Target, a copper chaperone from Paenibacillus: MNDIKVSVGNLCACKEAAIRNAFAGRGALAAINVQEGMIYISYDSRLIYFVEMLEMIEEQGCSVKKLIK

Starting binder, a nanobody (VHH): QVQLVETGGGLVQPGGSLKLSCAASGSIFGLLGWGWYRQAPGKQRELVATMLSGDDALSEDSVKGRFTISRDNAKNTVYLQMNSLKPEDTAVYYCNAILGRGRITQYWGQGTQVTVSS

The predicted pose of the binder on its target:
Amino acid sequence: MNDIKVSVGNLCACKEAAIRNAFAGRGALAAINVQEGMIYISYDSRLIYFVEMLEMIEEQGCSVKKLIK
Amino acid sequence: QVQLVETGGGLVQPGGSLKLSCAASGSIFGLLGWGWYRQAPGKQRELVATMLSGDDALSEDSVKGRFTISRDNAKNTVYLQMNSLKPEDTAVYYCNAILGRGRITQYWGQGTQVTVSS
């Protein structure tokens, strides 16, 4: 299991459930903090690659700014 | 546009080492991360190692402890140090750069062959 933090733009409470469910469908846990503009992801790299996680975030209408550990 | 060029592949005996390089030409403004992937004949391409926006590196379980990703920001270059090579590591190795400049864009190199054989 790996943990990363993704700094994002255009994050709102309206997107939290969709983001969480998208990651859960790939066996990952996403914790969303709208005020910080941060998504905290715990994932298994055998199930999802980091670039796919970024694409999933973008598909929900967010913009990816930075990835940190 | 960004072009990535891998170098450093070759033929090596089991237990040997190689260091791959991937140099980016063009601006990498907005870099989100680097990846090293590999693809063996008849298999799907798989992620091997990741360098995040900072200096944080992730290695996949199959290569953990043997492969180390690193980077030189002055040269816009990412490296893959491969130690204790096994025949199972035989593959074409590709580097990948992920940029976010309004939207996510991936760039791929042409690949470099690594062959581990007696």
């Amino acid at each position: 299991m790996n943990d990363i933090k993704v700094s994002v733009g255009n994050l709102c409470a309206c997107k939290e459930a969709a983001i969480r469910n998208a990651f859960a469908g790939r066996g990952a846990l996403a914790a969303i903090n709208v005020q910080e503009g941060m998504i905290y992801i715990s994932y298994d790299s055998r199930l999802i690659y980091f670039v796919e996680m970024l694409e999933m975030i973008e598909e929900q209408g967010c913009s990816v700014k930075k990835l940190i550990k | 546009q960004v072009q990535l060029v891998e170098t450093g592949g070759g033929l090596v005996q089991p237990g040997g080492s190689l260091k791959l390089s991937c140099a980016a030409s063009g601006s990498i403004f907005g870099l989100l991360g680097w990846g090293w992937y590999r693809q063996a004949p008849g298999k799907q391409r798989e992620l091997v190692a990741t360098m995040l926006s900072g200096d944080d590196a992730l290695s996949e379980d199959s290569v953990k402890g043997r492969f180390t990703i690193s980077r030189d920001n002055a040269k816009n270059t990412v490296y893959l140090q491969m130690n204790s090579l096994k025949p199972e590591d035989t593959a074409v190795y590709y580097c990948n750069a992920i940029l976010g400049r309004g939207r996510i864009t991936q760039y791929w190199g042409q690949g470099t062959q690594v062959t581990v054989s007696s």

The site joins a helical surface of the target (F50, V51, L54, E55, E58) to strand residues N2, I4 and V64 through I68, with loop residues S45, Y49 and K69 alongside. Much of it is hydrophobic, with acidic groups on the helix and lysines along the strand. The nanobody sets CDR3 mainly against the helix, CDR2 mainly against the end of the strand, and CDR1 between them, while its framework meets target S45 and Y49. Numbering is sequential along each chain and follows no antibody scheme.

All structures and outcomes here are computed predictions, and none comes from an experiment. Each mutant is made from the best design so far and compared with it.

## T50D and L58Y

In CDR2, T50 rests against target F50 and L58 against target K69. With T50D and L58Y together, the nanobody is predicted to bind far worse. No reliable arrangement of the complex emerges. A carboxylate beside a phenyl ring may be costly to desolvate, but its effect cannot be separated from that of the bulkier tyrosine.

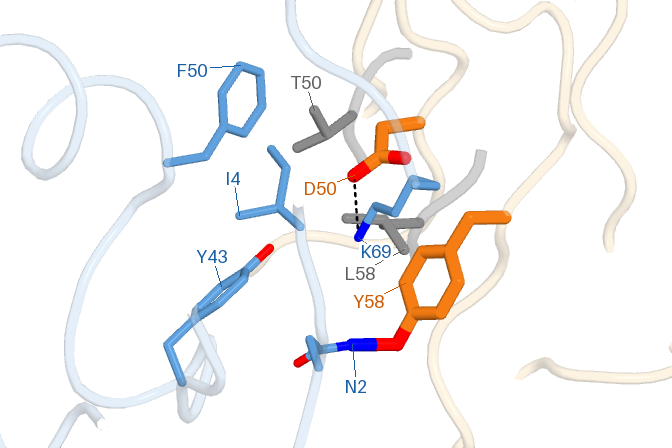
T50D and L58Y near target F50 and K69, with old side chains gray, new ones orange and target residues blue. These views use one predicted model apiece and draw its polar contacts as dashes; a bond that most other predictions lack is treated as absent in the text.

## D56T

Binder D56 lies against target K69 and hydrogen-bonds to its backbone. D56T, which substitutes a neutral, branched side chain, is expected to reduce affinity greatly. The mutant cannot be placed with confidence. The starting design may depend on that hydrogen bond, though such a dependence could vary with the surrounding residues.

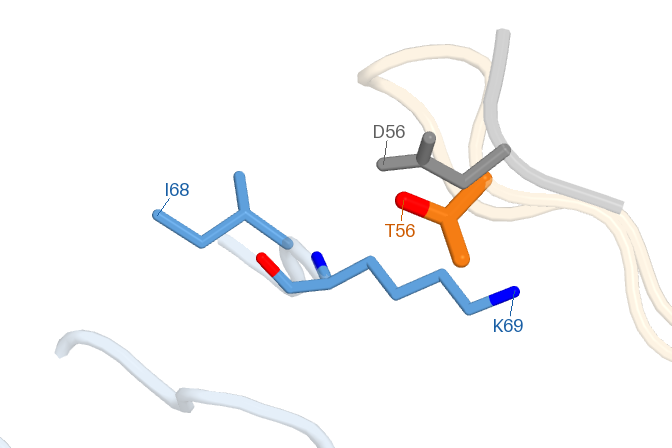
D56T, overlaid on the earlier design's pose, beside target I68 and K69.

## I104Y and Q106R

In CDR3, I104 contacts target L54, E58 and V64 and makes a backbone hydrogen bond to E58, while Q106 touches target V51. The pair I104Y and Q106R is computed to be strongly unfavorable. Its binding geometry is uncertain. Both replacements are larger and carry polar ends, which may suit this hydrophobic stretch poorly.

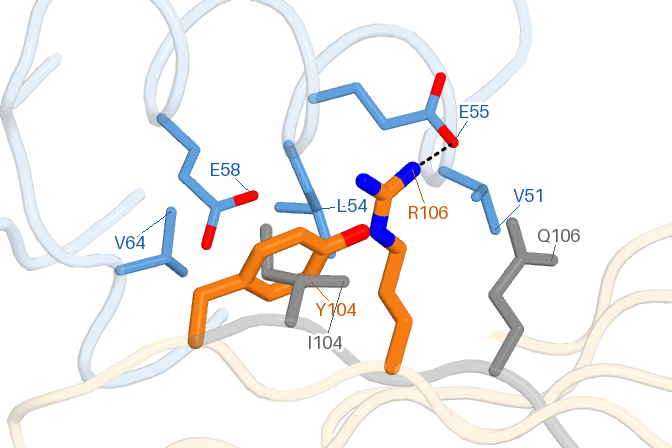
I104Y and Q106R with target V51, L54, E58 and V64.

## Q106F

Q106F replaces the amide beside target V51 with an aromatic ring. Predicted binding is essentially unchanged, and the mutation is not kept. F106 reaches target L54 and E55 as well as V51, but among other shifts, binder Y37 and L47 lose their packing against target Y49. The gains and losses may cancel.

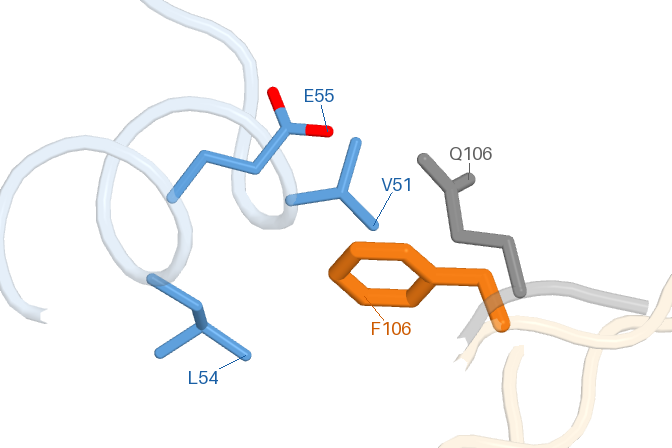
Q106F beside target V51, L54 and E55.

## L32F

L32 of CDR1 sits among target L54, V64 and L67, where helix meets strand. With L32F, the modelled interface deteriorates. No dependable pose is found. Since phenylalanine is also hydrophobic, the likelier difficulty is fitting its broad, rigid ring into the space that leucine occupies.

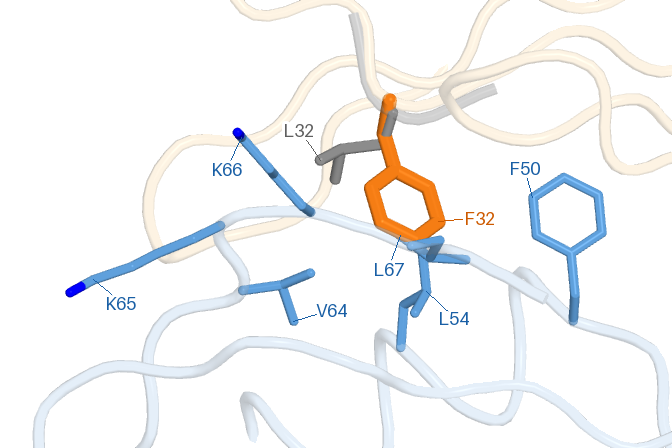
L32F, overlaid on the earlier design's pose, among target L54, V64 and L67.

## W34M

W34, also in CDR1, only grazes target F50. The W34M mutant is predicted to bind better and becomes the best design so far. M34 makes no lasting contact with the target, but binder L47 shifts its packing from target Y49 to F50, and binder S53 gains target K66. The benefit is probably indirect, with removal of the bulky indole letting neighbors settle differently.

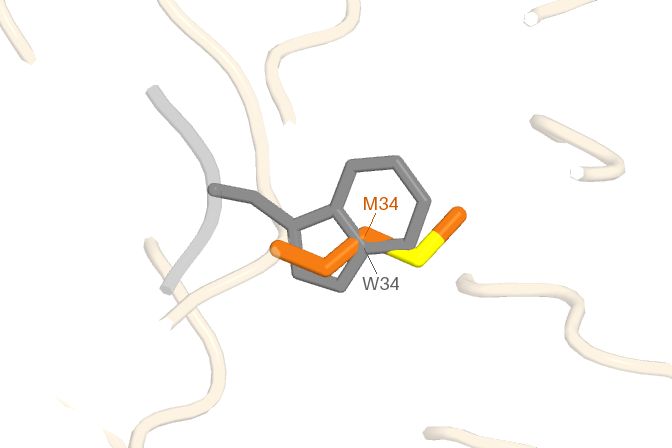
W34M, with no target residue near enough to be drawn.

## S53D and R103I

Binder S53 leans on target K66 and hydrogen-bonds to the backbone of target L67 through both its side chain and its main chain. Binder R103 hardly reaches target E58. Together, S53D and R103I are computed to be neutral and are not retained. D53 forms a salt bridge with K66, but the side-chain bond to L67 disappears, as does the backbone bond from binder I104 to E58. The new charge pair may merely repay those losses.

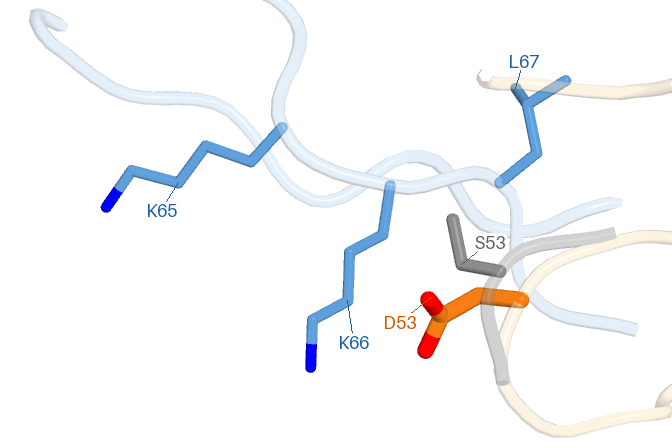
S53D beside target K65, K66 and L67.

## L32I

Binder L32 now touches target V64 and K66, and L32I moves its branch point one carbon closer to the backbone. This is expected to reduce affinity sharply. The complex has no well-defined pose. Because the two isomers match in size and nearly in hydrophobicity, the result suggests a requirement for leucine's shape or backbone preferences.

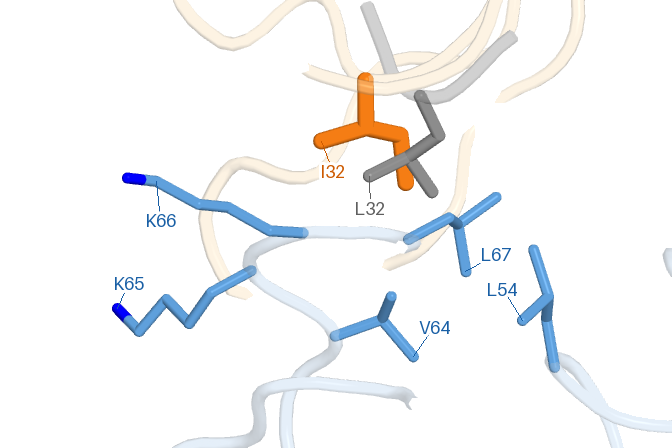
L32I with target L54, V64, K66 and L67.

## Q106A

Binder Q106 still lies against target V51, and Q106A trims it to a methyl group. The modelled interface improves greatly, and the mutation is carried forward. A106 keeps the V51 contact, while binder L32 regains target L54. Alanine may remove a polar group from a hydrophobic surface while allowing a close approach, which the bulky phenylalanine tried earlier might not permit.

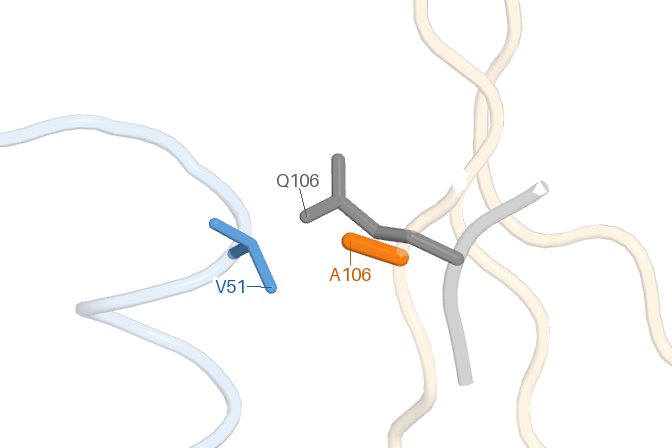
Q106A beside target V51.

## S53Y, D56T and G102R

Binder S53 holds the target strand at K66 and L67, D56 rests on target K69, and G102 skims target E58. The mutant combining S53Y, D56T and G102R is predicted to bind far worse. Its placement is unresolved. Tyrosine may crowd the strand, and D56T was already unfavorable alone in the starting design, but the loss cannot be assigned to any one mutation.

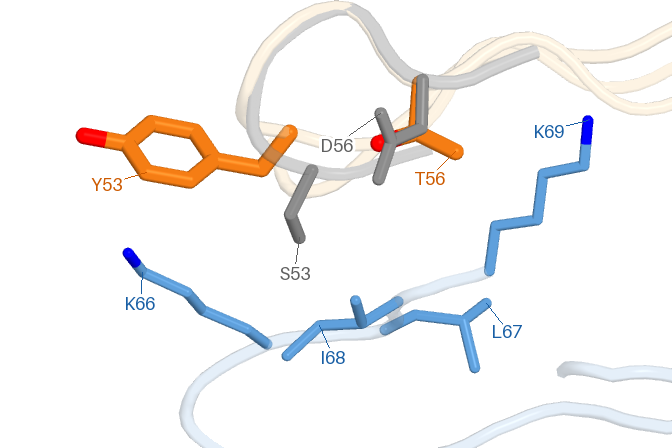
S53Y and D56T, overlaid on the earlier design's pose, along target K66 to K69.

## G33L and G100T

Neither G33 in CDR1 nor G100 in CDR3 has a persistent contact with the target. Giving them side chains through G33L and G100T is computed to be favorable, and both are kept. L33 lies against target F50, which binder T50 relinquishes, whereas T100 only brushes target V64. Covering the aromatic ring with leucine is a plausible source of the gain, although replacing either glycine could also stiffen its loop.

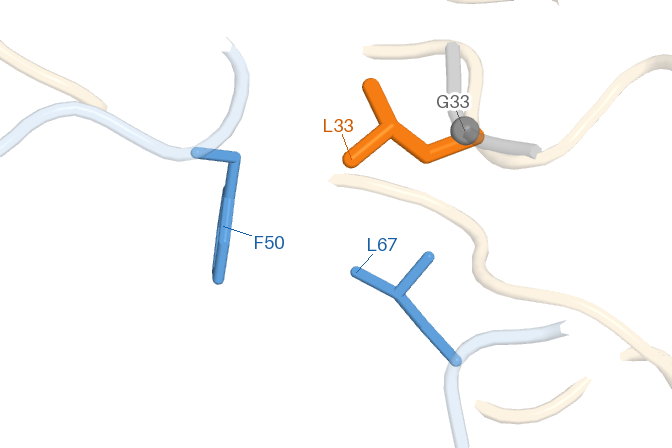
G33L with target F50 and L67.

## L32K and G102T

Binder L32 now nestles against target V64 and L67, and G102 remains at the fringe of target E58. With L32K and G102T, the modelled interface deteriorates severely. No trustworthy structure shows the new contacts. A charge among hydrophobic side chains is the likelier cause, given the sensitivity of position 32, but G102T may contribute.

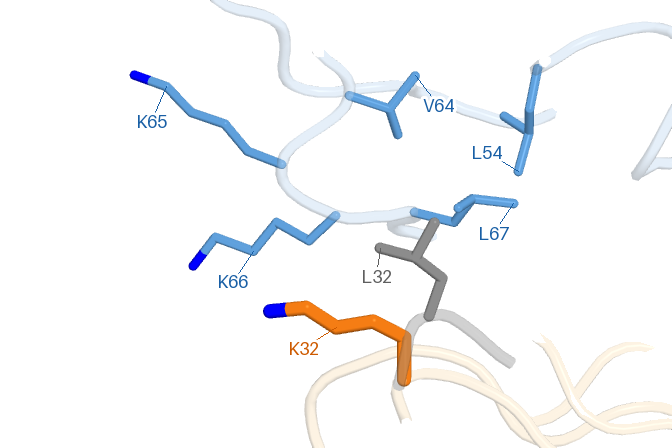
L32K, overlaid on the earlier design's pose, near target L54, V64 and L67.

## I98L and I104W

In CDR3, I98 covers target F50 and V51, while I104 spans target L54, E55, E58 and V64. I98L with I104W is expected to reduce affinity by a wide margin. The prediction settles on no clear binding mode. Tryptophan may be too large for its place on the helix, and altered branching at position 98 may also disturb the fit.

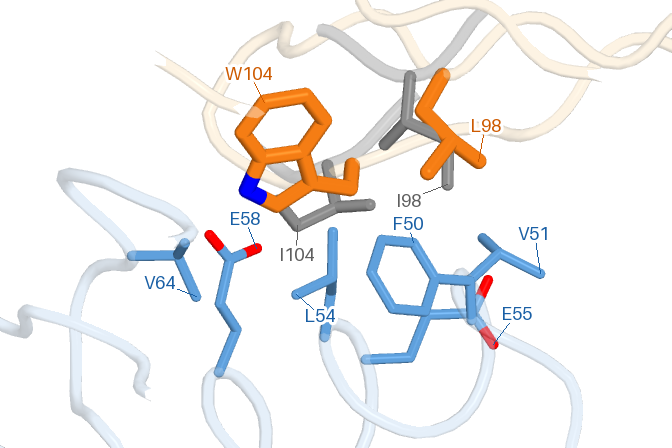
I98L and I104W with target F50, V51, L54, E58 and V64.

## I98V and I104M

At the same helix contacts, I98V shortens one isoleucine and I104M exchanges the other for a flexible, unbranched chain. The mutant is predicted to bind much worse. V98 retains target V51 but loses F50. M104 keeps the same packing partners, yet its backbone hydrogen bond to target E58 is gone. Either loss could matter, and hydrophobicity alone appears insufficient for this pair.

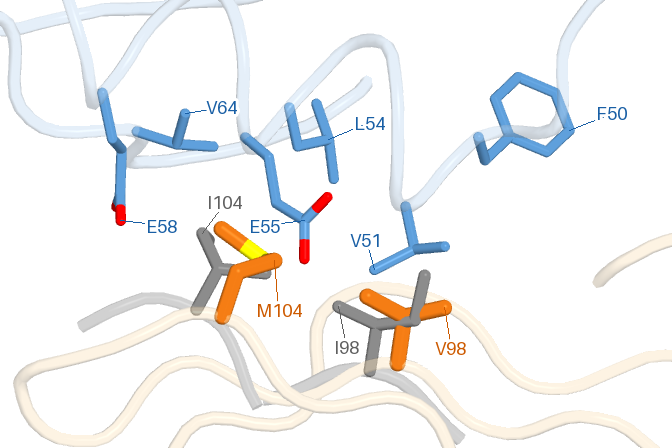
I98V and I104M with target F50, V51, L54, E58 and V64.

## I28M and G54D

I28 in CDR1 and G54 in CDR2 both lack a stable contact with the target. I28M with G54D is expected to enhance affinity, and the pair joins the best design so far. M28 stays out of contact, while D54 meets target I68 and binder L33 extends to target L67. Added packing and a negative charge near the lysine-rich strand may help, though D54 shows no salt bridge and neither mutation is tested alone.

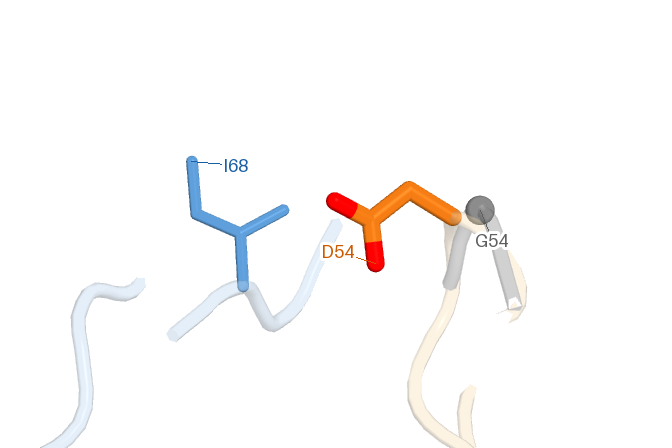
G54D beside target I68.

## D56T, L58M and L99F

Binder D56 now forms a salt bridge with target K69, L58 lightly touches target D3, I4, Y43 and F50, and L99 has no regular partner. With D56T, L58M and L99F, the modelled interface improves, and all three are carried forward. T56 and M58 both lie against K69, while F99 remains out of contact. Binder T50 and L52 regain target F50 and L67, respectively, although binder S53 loosens its hold on the strand.

Packing along the hydrocarbon part of the lysine may compensate for the salt bridge. D56T was strongly unfavorable in the starting design, so its effect seems to depend on the accompanying or earlier mutations.

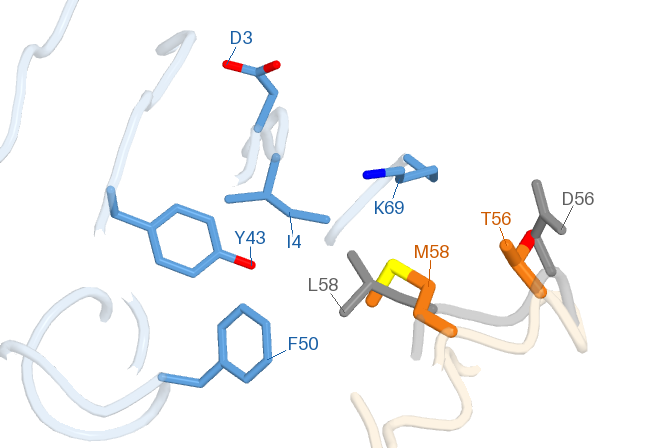
D56T and L58M with target I4, Y43, F50 and K69.

## M58L, T100V and A106E

Binder M58 contacts target K69, while T100 and A106 make only glancing contact with target V64 and V51, respectively. The combination of M58L, T100V and A106E is computed to be unfavorable. L58 turns to target F50, V100 remains marginal, and E106 presses against V51. Lost lysine packing or a carboxylate beside valine may outweigh the hydrogen bonds that binder S53 recovers with target L67.

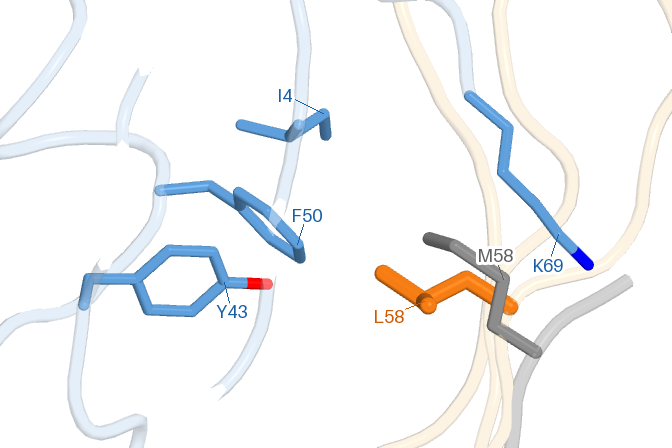
M58L with target I4, Y43, F50 and K69.

## L32N

L32N puts an amide of similar outline in place of the leucine against target V64 and L67. The mutant is predicted to bind far worse. N32 hydrogen-bonds to the backbone of target K65 and L67, but leucine's packing is lost. These bonds probably do little more than replace bonds to water, leaving the lost hydrophobic contact uncompensated.

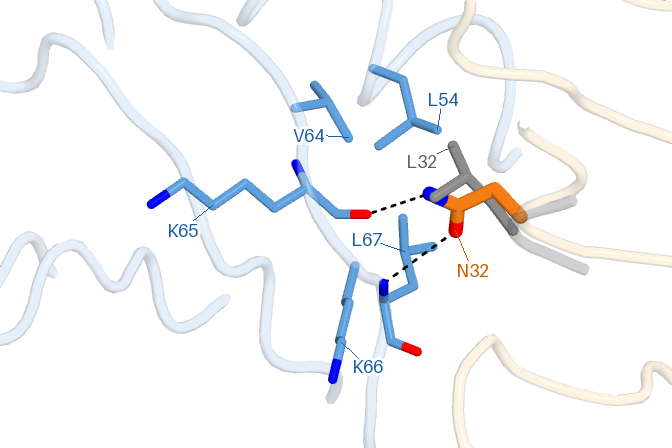
L32N with target V64, K65 and L67.

## L33K and G102K

Binder L33 bridges target F50 and L67, and G102 scarcely meets target E58. Introducing L33K and G102K is expected to reduce affinity greatly. K33 still touches F50 but loses L67, and K102 finds no steady partner despite the nearby glutamate. A charge in the hydrophobic center of the site is a likely penalty, though the loss of glycine may also strain CDR3.

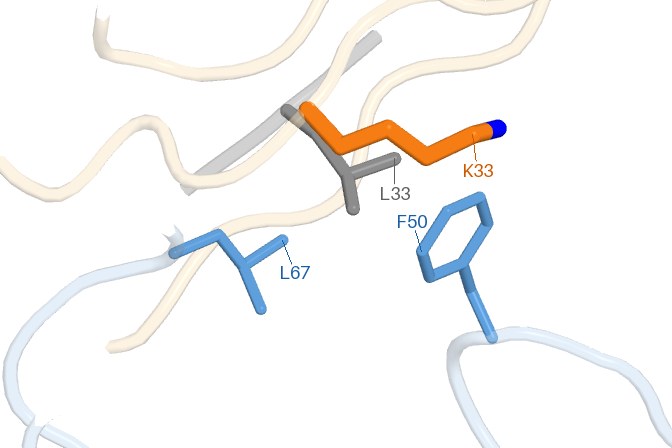
L33K beside target F50 and L67.

## The resulting design

The best design overall carries I28M, G33L, W34M, G54D, D56T, L58M, L99F, G100T and Q106A. It is predicted to bind far better than the starting nanobody, and its interface is modelled with confidence.

Final sequence: QVQLVETGGGLVQPGGSLKLSCAASGSMFGLLLMGWYRQAPGKQRELVATMLSDDTAMSEDSVKGRFTISRDNAKNTVYLQMNSLKPEDTAVYYCNAIFTRGRITAYWGQGTQVTVSS

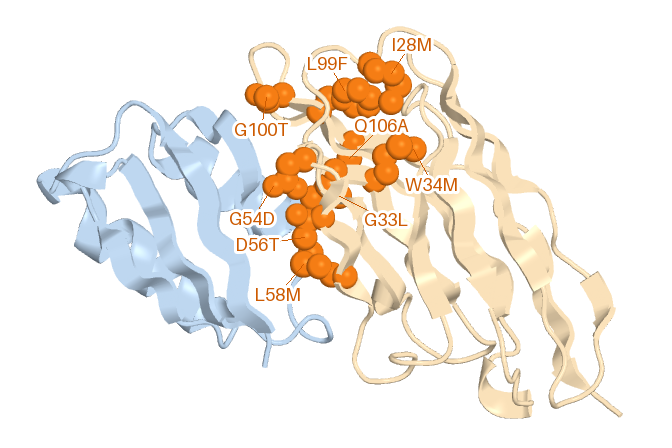
The whole final complex, with the target pale blue, the binder pale orange and side chains that differ from the start as orange spheres.

The predictions favor closely fitted aliphatic side chains over the target's hydrophobic center. Binder L32 covers target V64 and L67, L33 bridges target F50 and L67, and I98 and I104 follow the helix, with a backbone hydrogen bond from I104 to target E58. Around them, binder L47 and T50 meet target F50, and binder L52, T56 and M58 gather at target K69. Framework Y37 and R45 hold target Y49, and framework E60 hydrogen-bonds to target N2 and S45. Alanine is favored at binder position 106, and methionine over tryptophan at 34.

The predictions disfavor replacing L32, even with its isomer, and count against the paired changes at I98 and I104. Mutants that put charges against the hydrophobic patch also fare poorly, although each carries other mutations too. On this target, new hydrogen bonds or salt bridges bring no computed gain when they displace existing interactions, and the predictions favor keeping the nonpolar fit intact while adjusting the residues around it.